# Mutating a minibinder against a methyltransferase DNA-binding domain

The target was the DNA-binding domain of a methylated-DNA-[protein]-cysteine S-methyltransferase family protein from Actinomycetes.

Target sequence: MDEELLVERVLRAVECIPPGSVATYGDIAALVGAGPRRVGRIMSVAGAAVPWWRVVDARGTLGPWRRALEHWADEGIALNGRGDGCALAAHRVDPGALRAAYDGAVADLPAD

Starting binder sequence: MSEEIKKKLELAREALKNGDAAKFLKYFREMRRLFQRIPLKMSPEQREYRRKVIALMIEVFLKFKEKFGFD

In silico complex, binder last:
Amino acid sequence: MDEELLVERVLRAVECIPPGSVATYGDIAALVGAGPRRVGRIMSVAGAAVPWWRVVDARGTLGPWRRALEHWADEGIALNGRGDGCALAAHRVDPGALRAAYDGAVADLPAD
Amino acid sequence: MSEEIKKKLELAREALKNGDAAKFLKYFREMRRLFQRIPLKMSPEQREYRRKVIALMIEVFLKFKEKFGFD
Repeated sequence: MDEELLVERVLRAVECIPPGSVATYGDIAALVGAGPRRVGRIMSVAGAAVPWWRVVDARGTLGPWRRALEHWADEGIALNGRGDGCALAAHRVDPGALRAAYDGAVADLPAD
Repeated sequence: MSEEIKKKLELAREALKNGDAAKFLKYFREMRRLFQRIPLKMSPEQREYRRKVIALMIEVFLKFKEKFGFD
């Protein structure tokens, strides 16, 4: 897959996460057909353009978690017990719902 | 809409030159909101426009991160 097309698919996948919900890097990777580390790199470079605070690791956190705190509070996303991430289990978007929204959101993109 | 995004980009770049991190973040946040209103169903021409906007947002934010040590 073309790198620019992969970046677009990742950003559209993140845009499909509703306010108040989160997805893991693995959840996004499964949607776009890439590895979670590659998704993480794309998010570190391009994520500022989208609701990046809604994409977290398996512990419910991410590198800029301190900047995510305000966003999580604004959207009613509870913190994990350590206070350095979100309560992933309580706020994780349904993978089937995310897949359906993503498929609609990328329907106009060229197949790679 | 195109004009609005370009205006916010100009204001963000000016804030960056002036060392005004608070204004930069204000205008960048406004630009992100406008960007998120761009329809996801789009012609090839509109897709290219969206790619250009993304590239510009990334570029200006990376410069902000370098200048202010922002994570």

All structures and changes in binding described here were predicted by computation, not measured at the bench.

1. The first candidate carried R29E in binder helix 2, where the arginine had no stable contact with the target. It outperformed the starting design in silico and became the template, the best design so far and the basis for further mutation. E29 only grazed target W53 and H71, while binder R47 lost a hydrogen bond to the backbone of target D108. These contacts did not explain the gain.

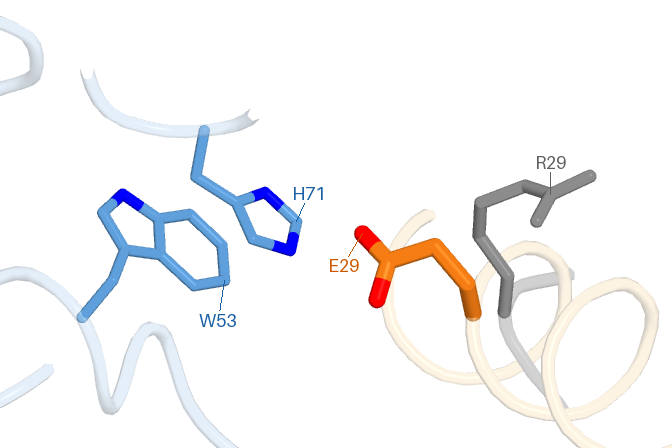
R29E, with the old side chain in gray, the new one in orange, and target W53 and H71 in blue. These views use one predicted model apiece and draw its polar contacts as dashes; a bond that most other predictions lack is treated as absent in the text.

2. Two binder loop mutations, L40F and G69D, came together. L40 had rested against target E15 and A105, whereas G69 had no consistent partner. Predicted binding was greatly reduced, and no reliable complex emerged. The larger ring may have fitted poorly into the leucine's space, although this pair alone could not assign the blame.

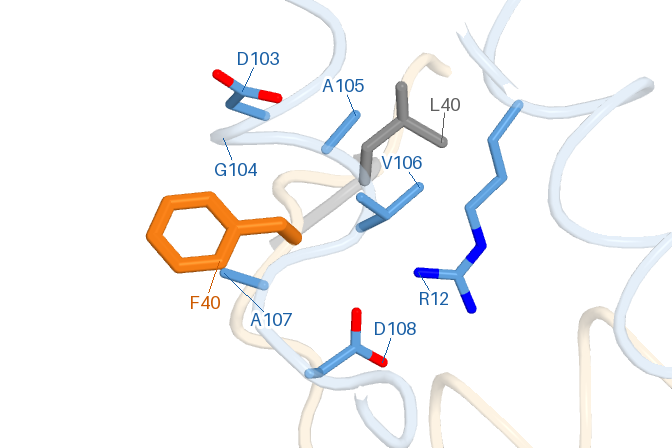
L40F overlaid on the template pose, near target R12, G104, A105 and D108.

3. In helix 3, M57L changed a residue lying against target A49, and L62D changed one without a lasting target contact. The candidate ranked far worse and could not be placed confidently on the target. Either a poorer fit of the branched leucine or the cost of a carboxylate near a nonpolar surface could have been responsible.

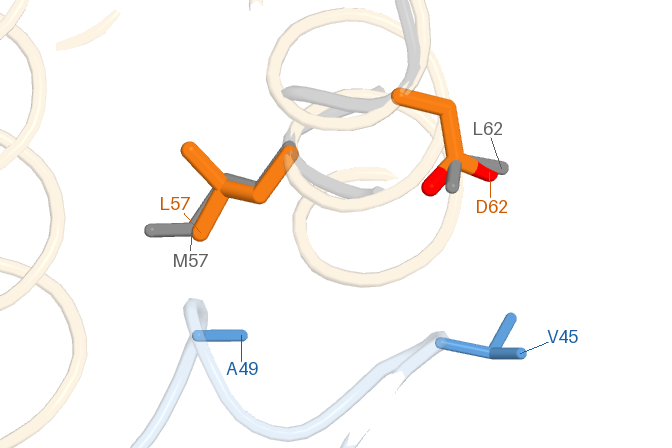
M57L and L62D overlaid on the template pose, with target V45 and A49.

4. F28I and I58W altered the binder residues covering target A48 and A46, respectively. The combination was computed to be strongly unfavorable, leaving the binding arrangement uncertain. Alanines offer little relief to pack around, so shrinking one partner while enlarging the other plausibly spoiled a close fit.

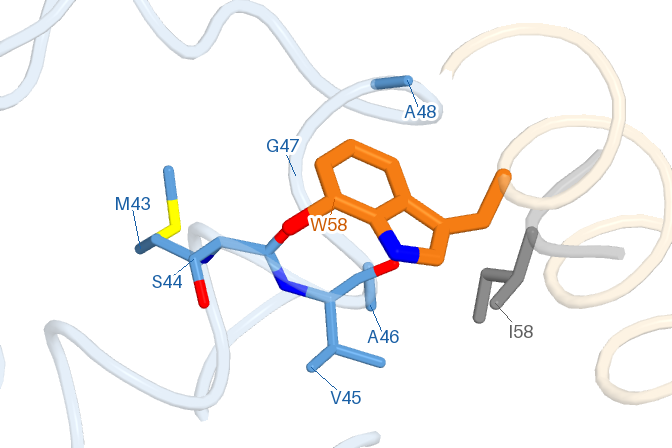
I58W beside the target segment from M43 to A48.

5. R47H replaced a helix 3 arginine that formed a salt bridge with target D108. This candidate underperformed the template in silico. H47 hydrogen-bonded to target R12 and touched L109, but the salt bridge was gone. Histidine is shorter and usually neutral, and its new contacts apparently did not make up for the lost charge pair.

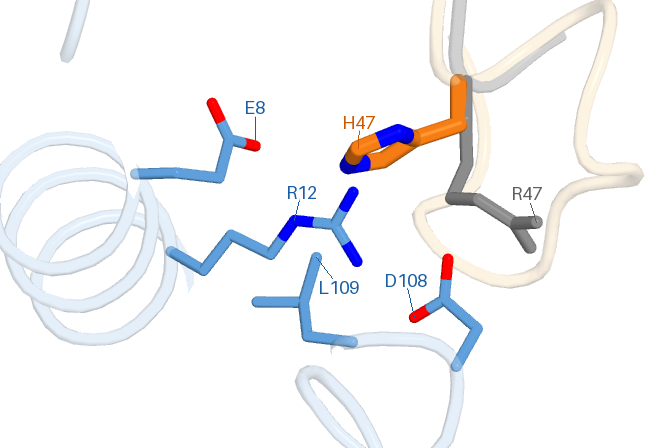
R47H with target E8, R12, D108 and L109.

6. The helix 2 mutation R32K exchanged one basic residue for another at a position lying across target A49, V50 and W53. Predicted binding was sharply reduced, with no dependable model of the complex. Positive charge alone therefore seemed insufficient. Arginine ends in a broad, flat guanidinium group, whose packing and hydrogen bonding the small amine of lysine may have been unable to reproduce.

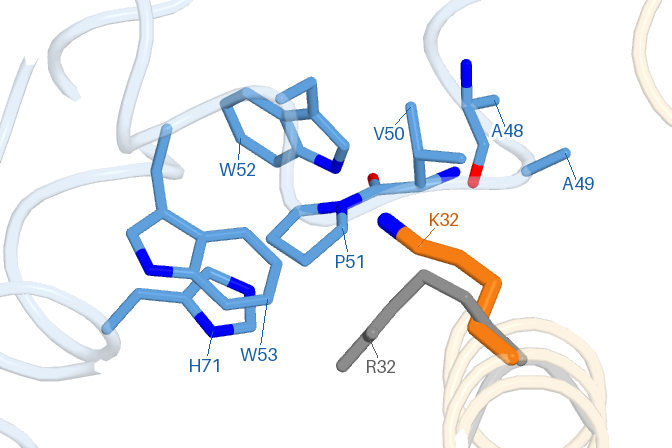
R32K overlaid on the template pose, near target A48, A49, V50 and W53.

7. R47E and R50M changed two helix 3 arginines. R47 had paired with target D108, and R50 with target E8 and E15, despite the nearby positive charge of target R12. The candidate ranked far worse, and its position on the target was unresolved. Reversing one charge and removing another probably dismantled the attraction to these acidic residues.

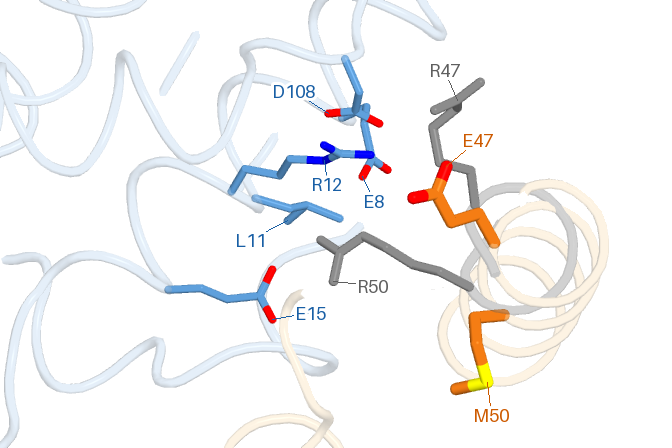
R47E and R50M overlaid on the template pose, with target E8, R12, E15 and D108.

8. L40F was next made alone, again replacing the loop leucine that contacted target E15 and A105. It underperformed severely in silico and gave no trustworthy bound structure. This mutation was thus sufficient for a large loss without the G69D of candidate 2. The site probably accommodated leucine better than a larger, rigid aromatic ring.

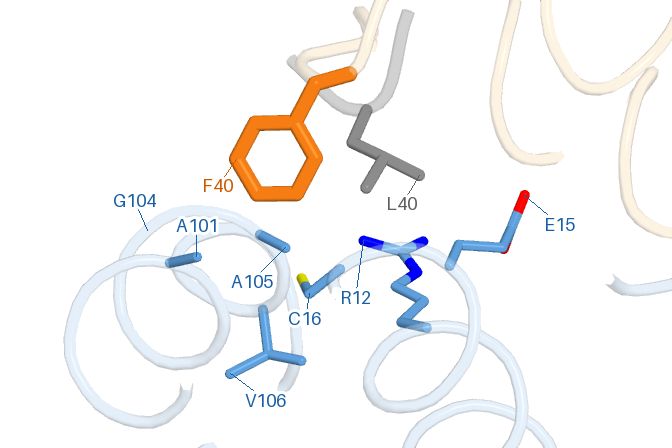
L40F overlaid on the template pose, among target R12, E15, C16 and A105.

9. R47K and I54R were combined in helix 3, where R47 formed its salt bridge with target D108 and I54 touched target L11. Predicted binding was improved, and both mutations entered the template. K47 kept the D108 bridge. R54 packed against target L11 and A49 and added salt bridges to E8 and E15, although both new side chains lay near the like charge of target R12. Elsewhere, binder Q36 gained hydrogen bonds to target E15 and the A49 backbone, and binder L40 reached target C16, while binder R50 lost its bridge to E8. Arginine plausibly suited position 54 because its stem preserved nonpolar contact while its tip reached the acids, but the two mutations were not separated.

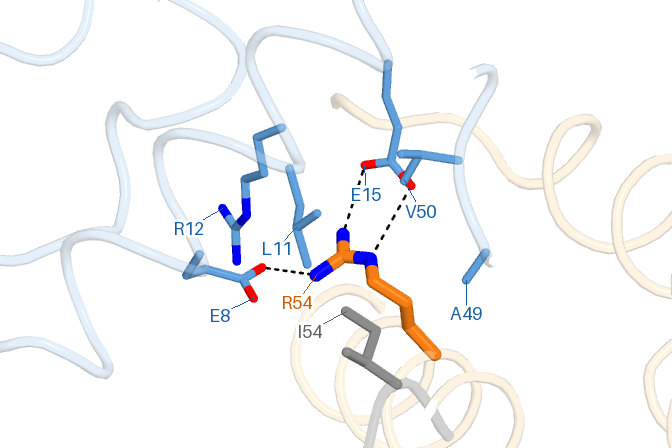
I54R with target E8, L11, R12, E15 and A49.

10. R32Q and Q36I were introduced on helix 2. R32 had contacted target A49 and W53 and hydrogen-bonded to the A48 backbone; Q36 had touched target P51 and bonded to E15 and the A49 backbone. The pair was computed to be unfavorable. Q32 retained only the backbone bond, and I36 lay against target P51 and W53 without hydrogen bonds. Lost packing at one position, lost polar contacts at the other, or both probably accounted for the decline.

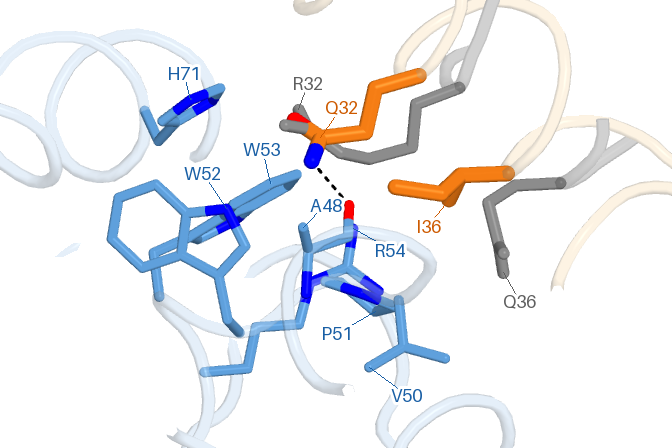
R32Q and Q36I with target A48, V50, P51 and W53.

11. R50L put leucine in place of the helix 3 arginine that still paired with target E15. The candidate ranked far below the template, and no convincing binding mode was found. Leucine cannot form a salt bridge, so the result suggested that this charge pair mattered even with binder R54 engaging the same glutamate.

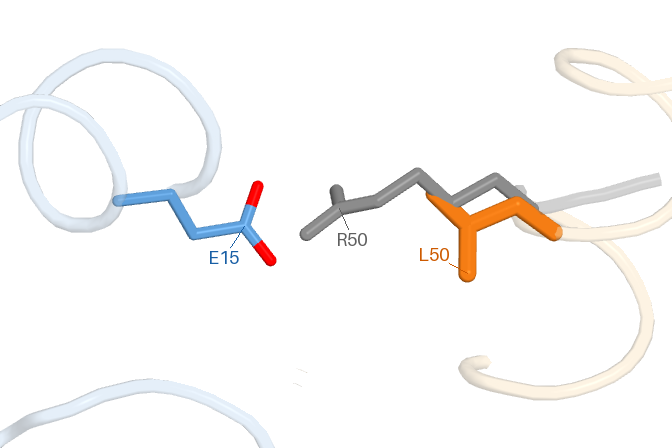
R50L overlaid on the template pose, beside target E15.

12. K41N changed a binder loop residue with no persistent target contact, and D71Q changed the terminal residue, whose backbone hydrogen-bonded to target R67. Together they were computed to be favorable, and both were carried forward. N41 merely brushed target G104, and Q71 made only slight contact with target P64 and R67. Each mutation removed a side-chain charge at the edge of the interface, but the contacts offered no clear reason for the improvement.

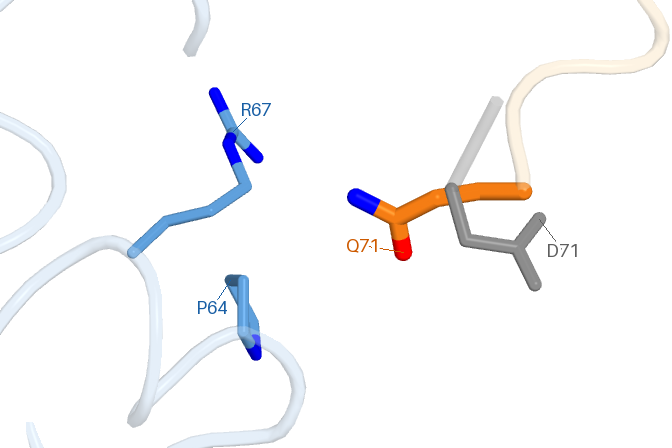
D71Q with target P64 and R67.

13. R32F replaced the arginine that bonded to the target A48 backbone, lay against A49 and W53, and now sat near the like charge of target R67. Predicted binding was reduced. F32 covered target A49, V50 and W53 but could not supply the hydrogen bond. Taken with the lysine and glutamine candidates, this suggested that the position favored both a flat packing surface and a hydrogen-bond donor with arginine's reach.

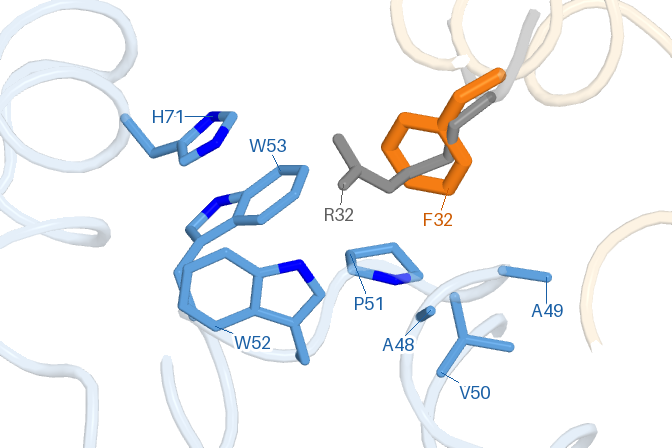
R32F with target A48, A49, V50 and W53.

14. R54Q and F61V were paired in helix 3. R54 had bridged target E8 and E15 while touching L11 and A49, and F61 had covered target A48. The candidate underperformed by a wide margin in silico, with no reliably placed interface. Glutamine lacks the charge and valine the aromatic reach of the residues they replaced, and either loss could have contributed.

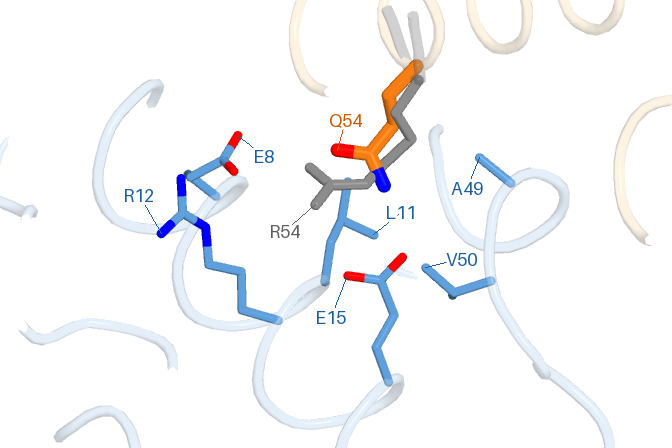
R54Q with target E8, L11, E15 and A49.

15. F70Y added a hydroxyl to the binder loop ring resting against target R67. Predicted binding was essentially unchanged, and the template kept F70. Y70 preserved the packing and hydrogen-bonded to R67, as did the backbone of binder Q71. Such bonds may bring little net benefit when they simply replace bonds to water.

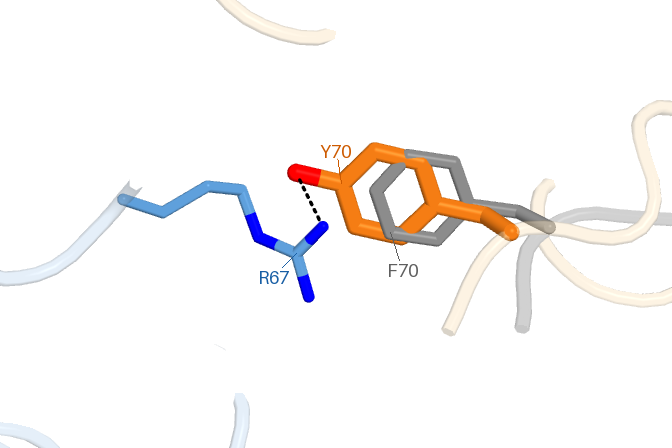
F70Y beside target R67.

16. The single mutation R54V replaced the arginine that paired with target E8 and E15 and lay across L11 and A49. It was computed to be highly unfavorable. V54 scarcely reached L11, and binder R32 lost its bond to the target A48 backbone. Binder R50 regained a salt bridge to target E8, evidently without compensating. This isolated change supported the inference that length and positive charge were valuable at position 54.

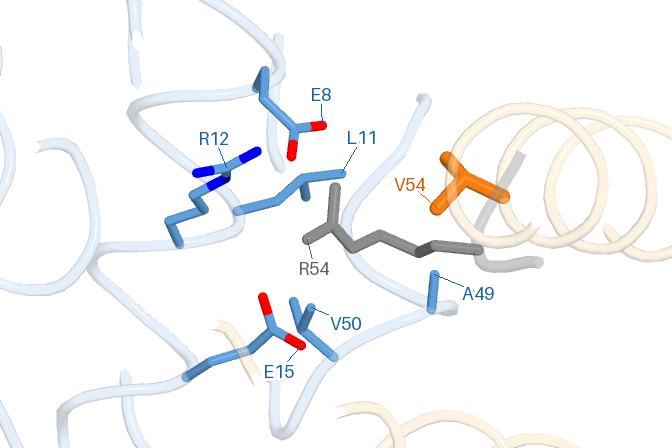
R54V with target E8, L11, E15 and A49.

17. F35K in helix 2 accompanied K47R in helix 3. F35 had only skimmed target E15 and A49, while K47 paired with target D108 and hydrogen-bonded to the G104 backbone. The candidate ranked worse. K35 gained a salt bridge to target E15 and a bond to the A49 backbone, and R47 kept the D108 bridge but not the G104 bond. Farther away, binder L62 and K65 lost their contacts with target V45 and S44, respectively. These losses may have outweighed the local gains, though neither mutation could be singled out.

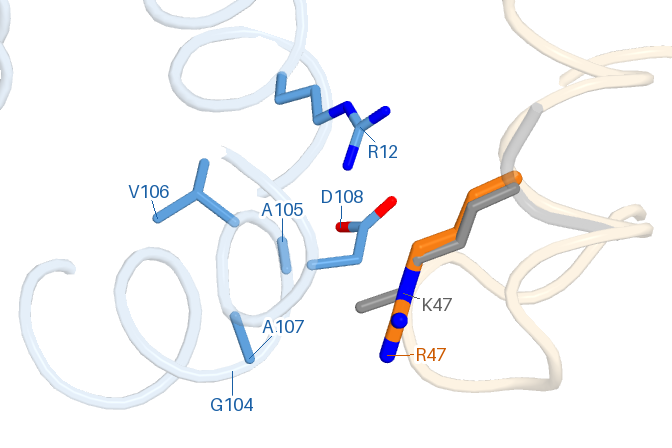
K47R with target R12, G104 and D108.

The best design overall was candidate 12, which carried R29E, K41N, R47K, I54R and D71Q. It ranked far better than the starting design, and its interface was predicted with confidence.

Final binder sequence: MSEEIKKKLELAREALKNGDAAKFLKYFEEMRRLFQRIPLNMSPEQKEYRRKVRALMIEVFLKFKEKFGFQ

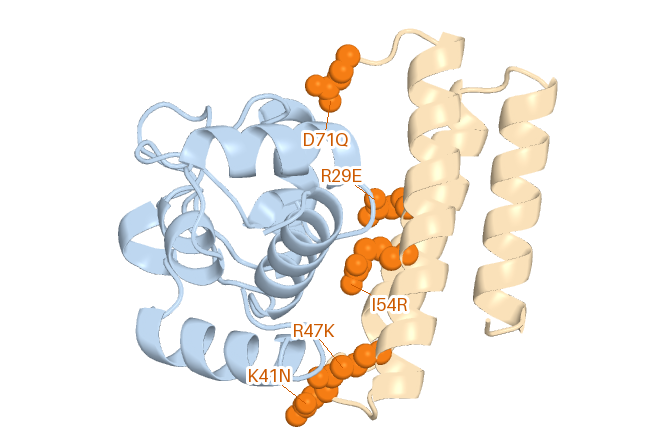
The whole final complex, with the target in pale blue, the binder in pale orange, and side chains that differ from the start as orange spheres.

For this target, the predictions favored long, positively charged side chains along binder helix 3. R54 paired with target E8 and E15, R50 with target E15, and R51 with target E8, while lysine or arginine at binder position 47 reached target D108. Every candidate that removed the positive charge at position 47, 50 or 54 had reduced predicted binding.

On helix 2, the predictions favored arginine at position 32, which combined packing against target A49 and W53 with a hydrogen bond to the A48 backbone. Binder Q36 supplied further hydrogen bonds. Nonpolar binder residues covered the target's alanine-rich stretch, with F28 and F61 on A48, M57 on A49, I58 on A46 and L62 on V45, although these positions and Q36 were only mutated in pairs. In the binder loops, leucine was preferred at position 40, and either phenylalanine or tyrosine served at position 70.

The computed results argued against phenylalanine at position 40, against lysine or phenylalanine at position 32, and against uncharged aliphatic replacements for R50 and R54. They also cautioned against judging a mutation by its new hydrogen bonds or salt bridges alone, since these did not reliably improve predicted binding.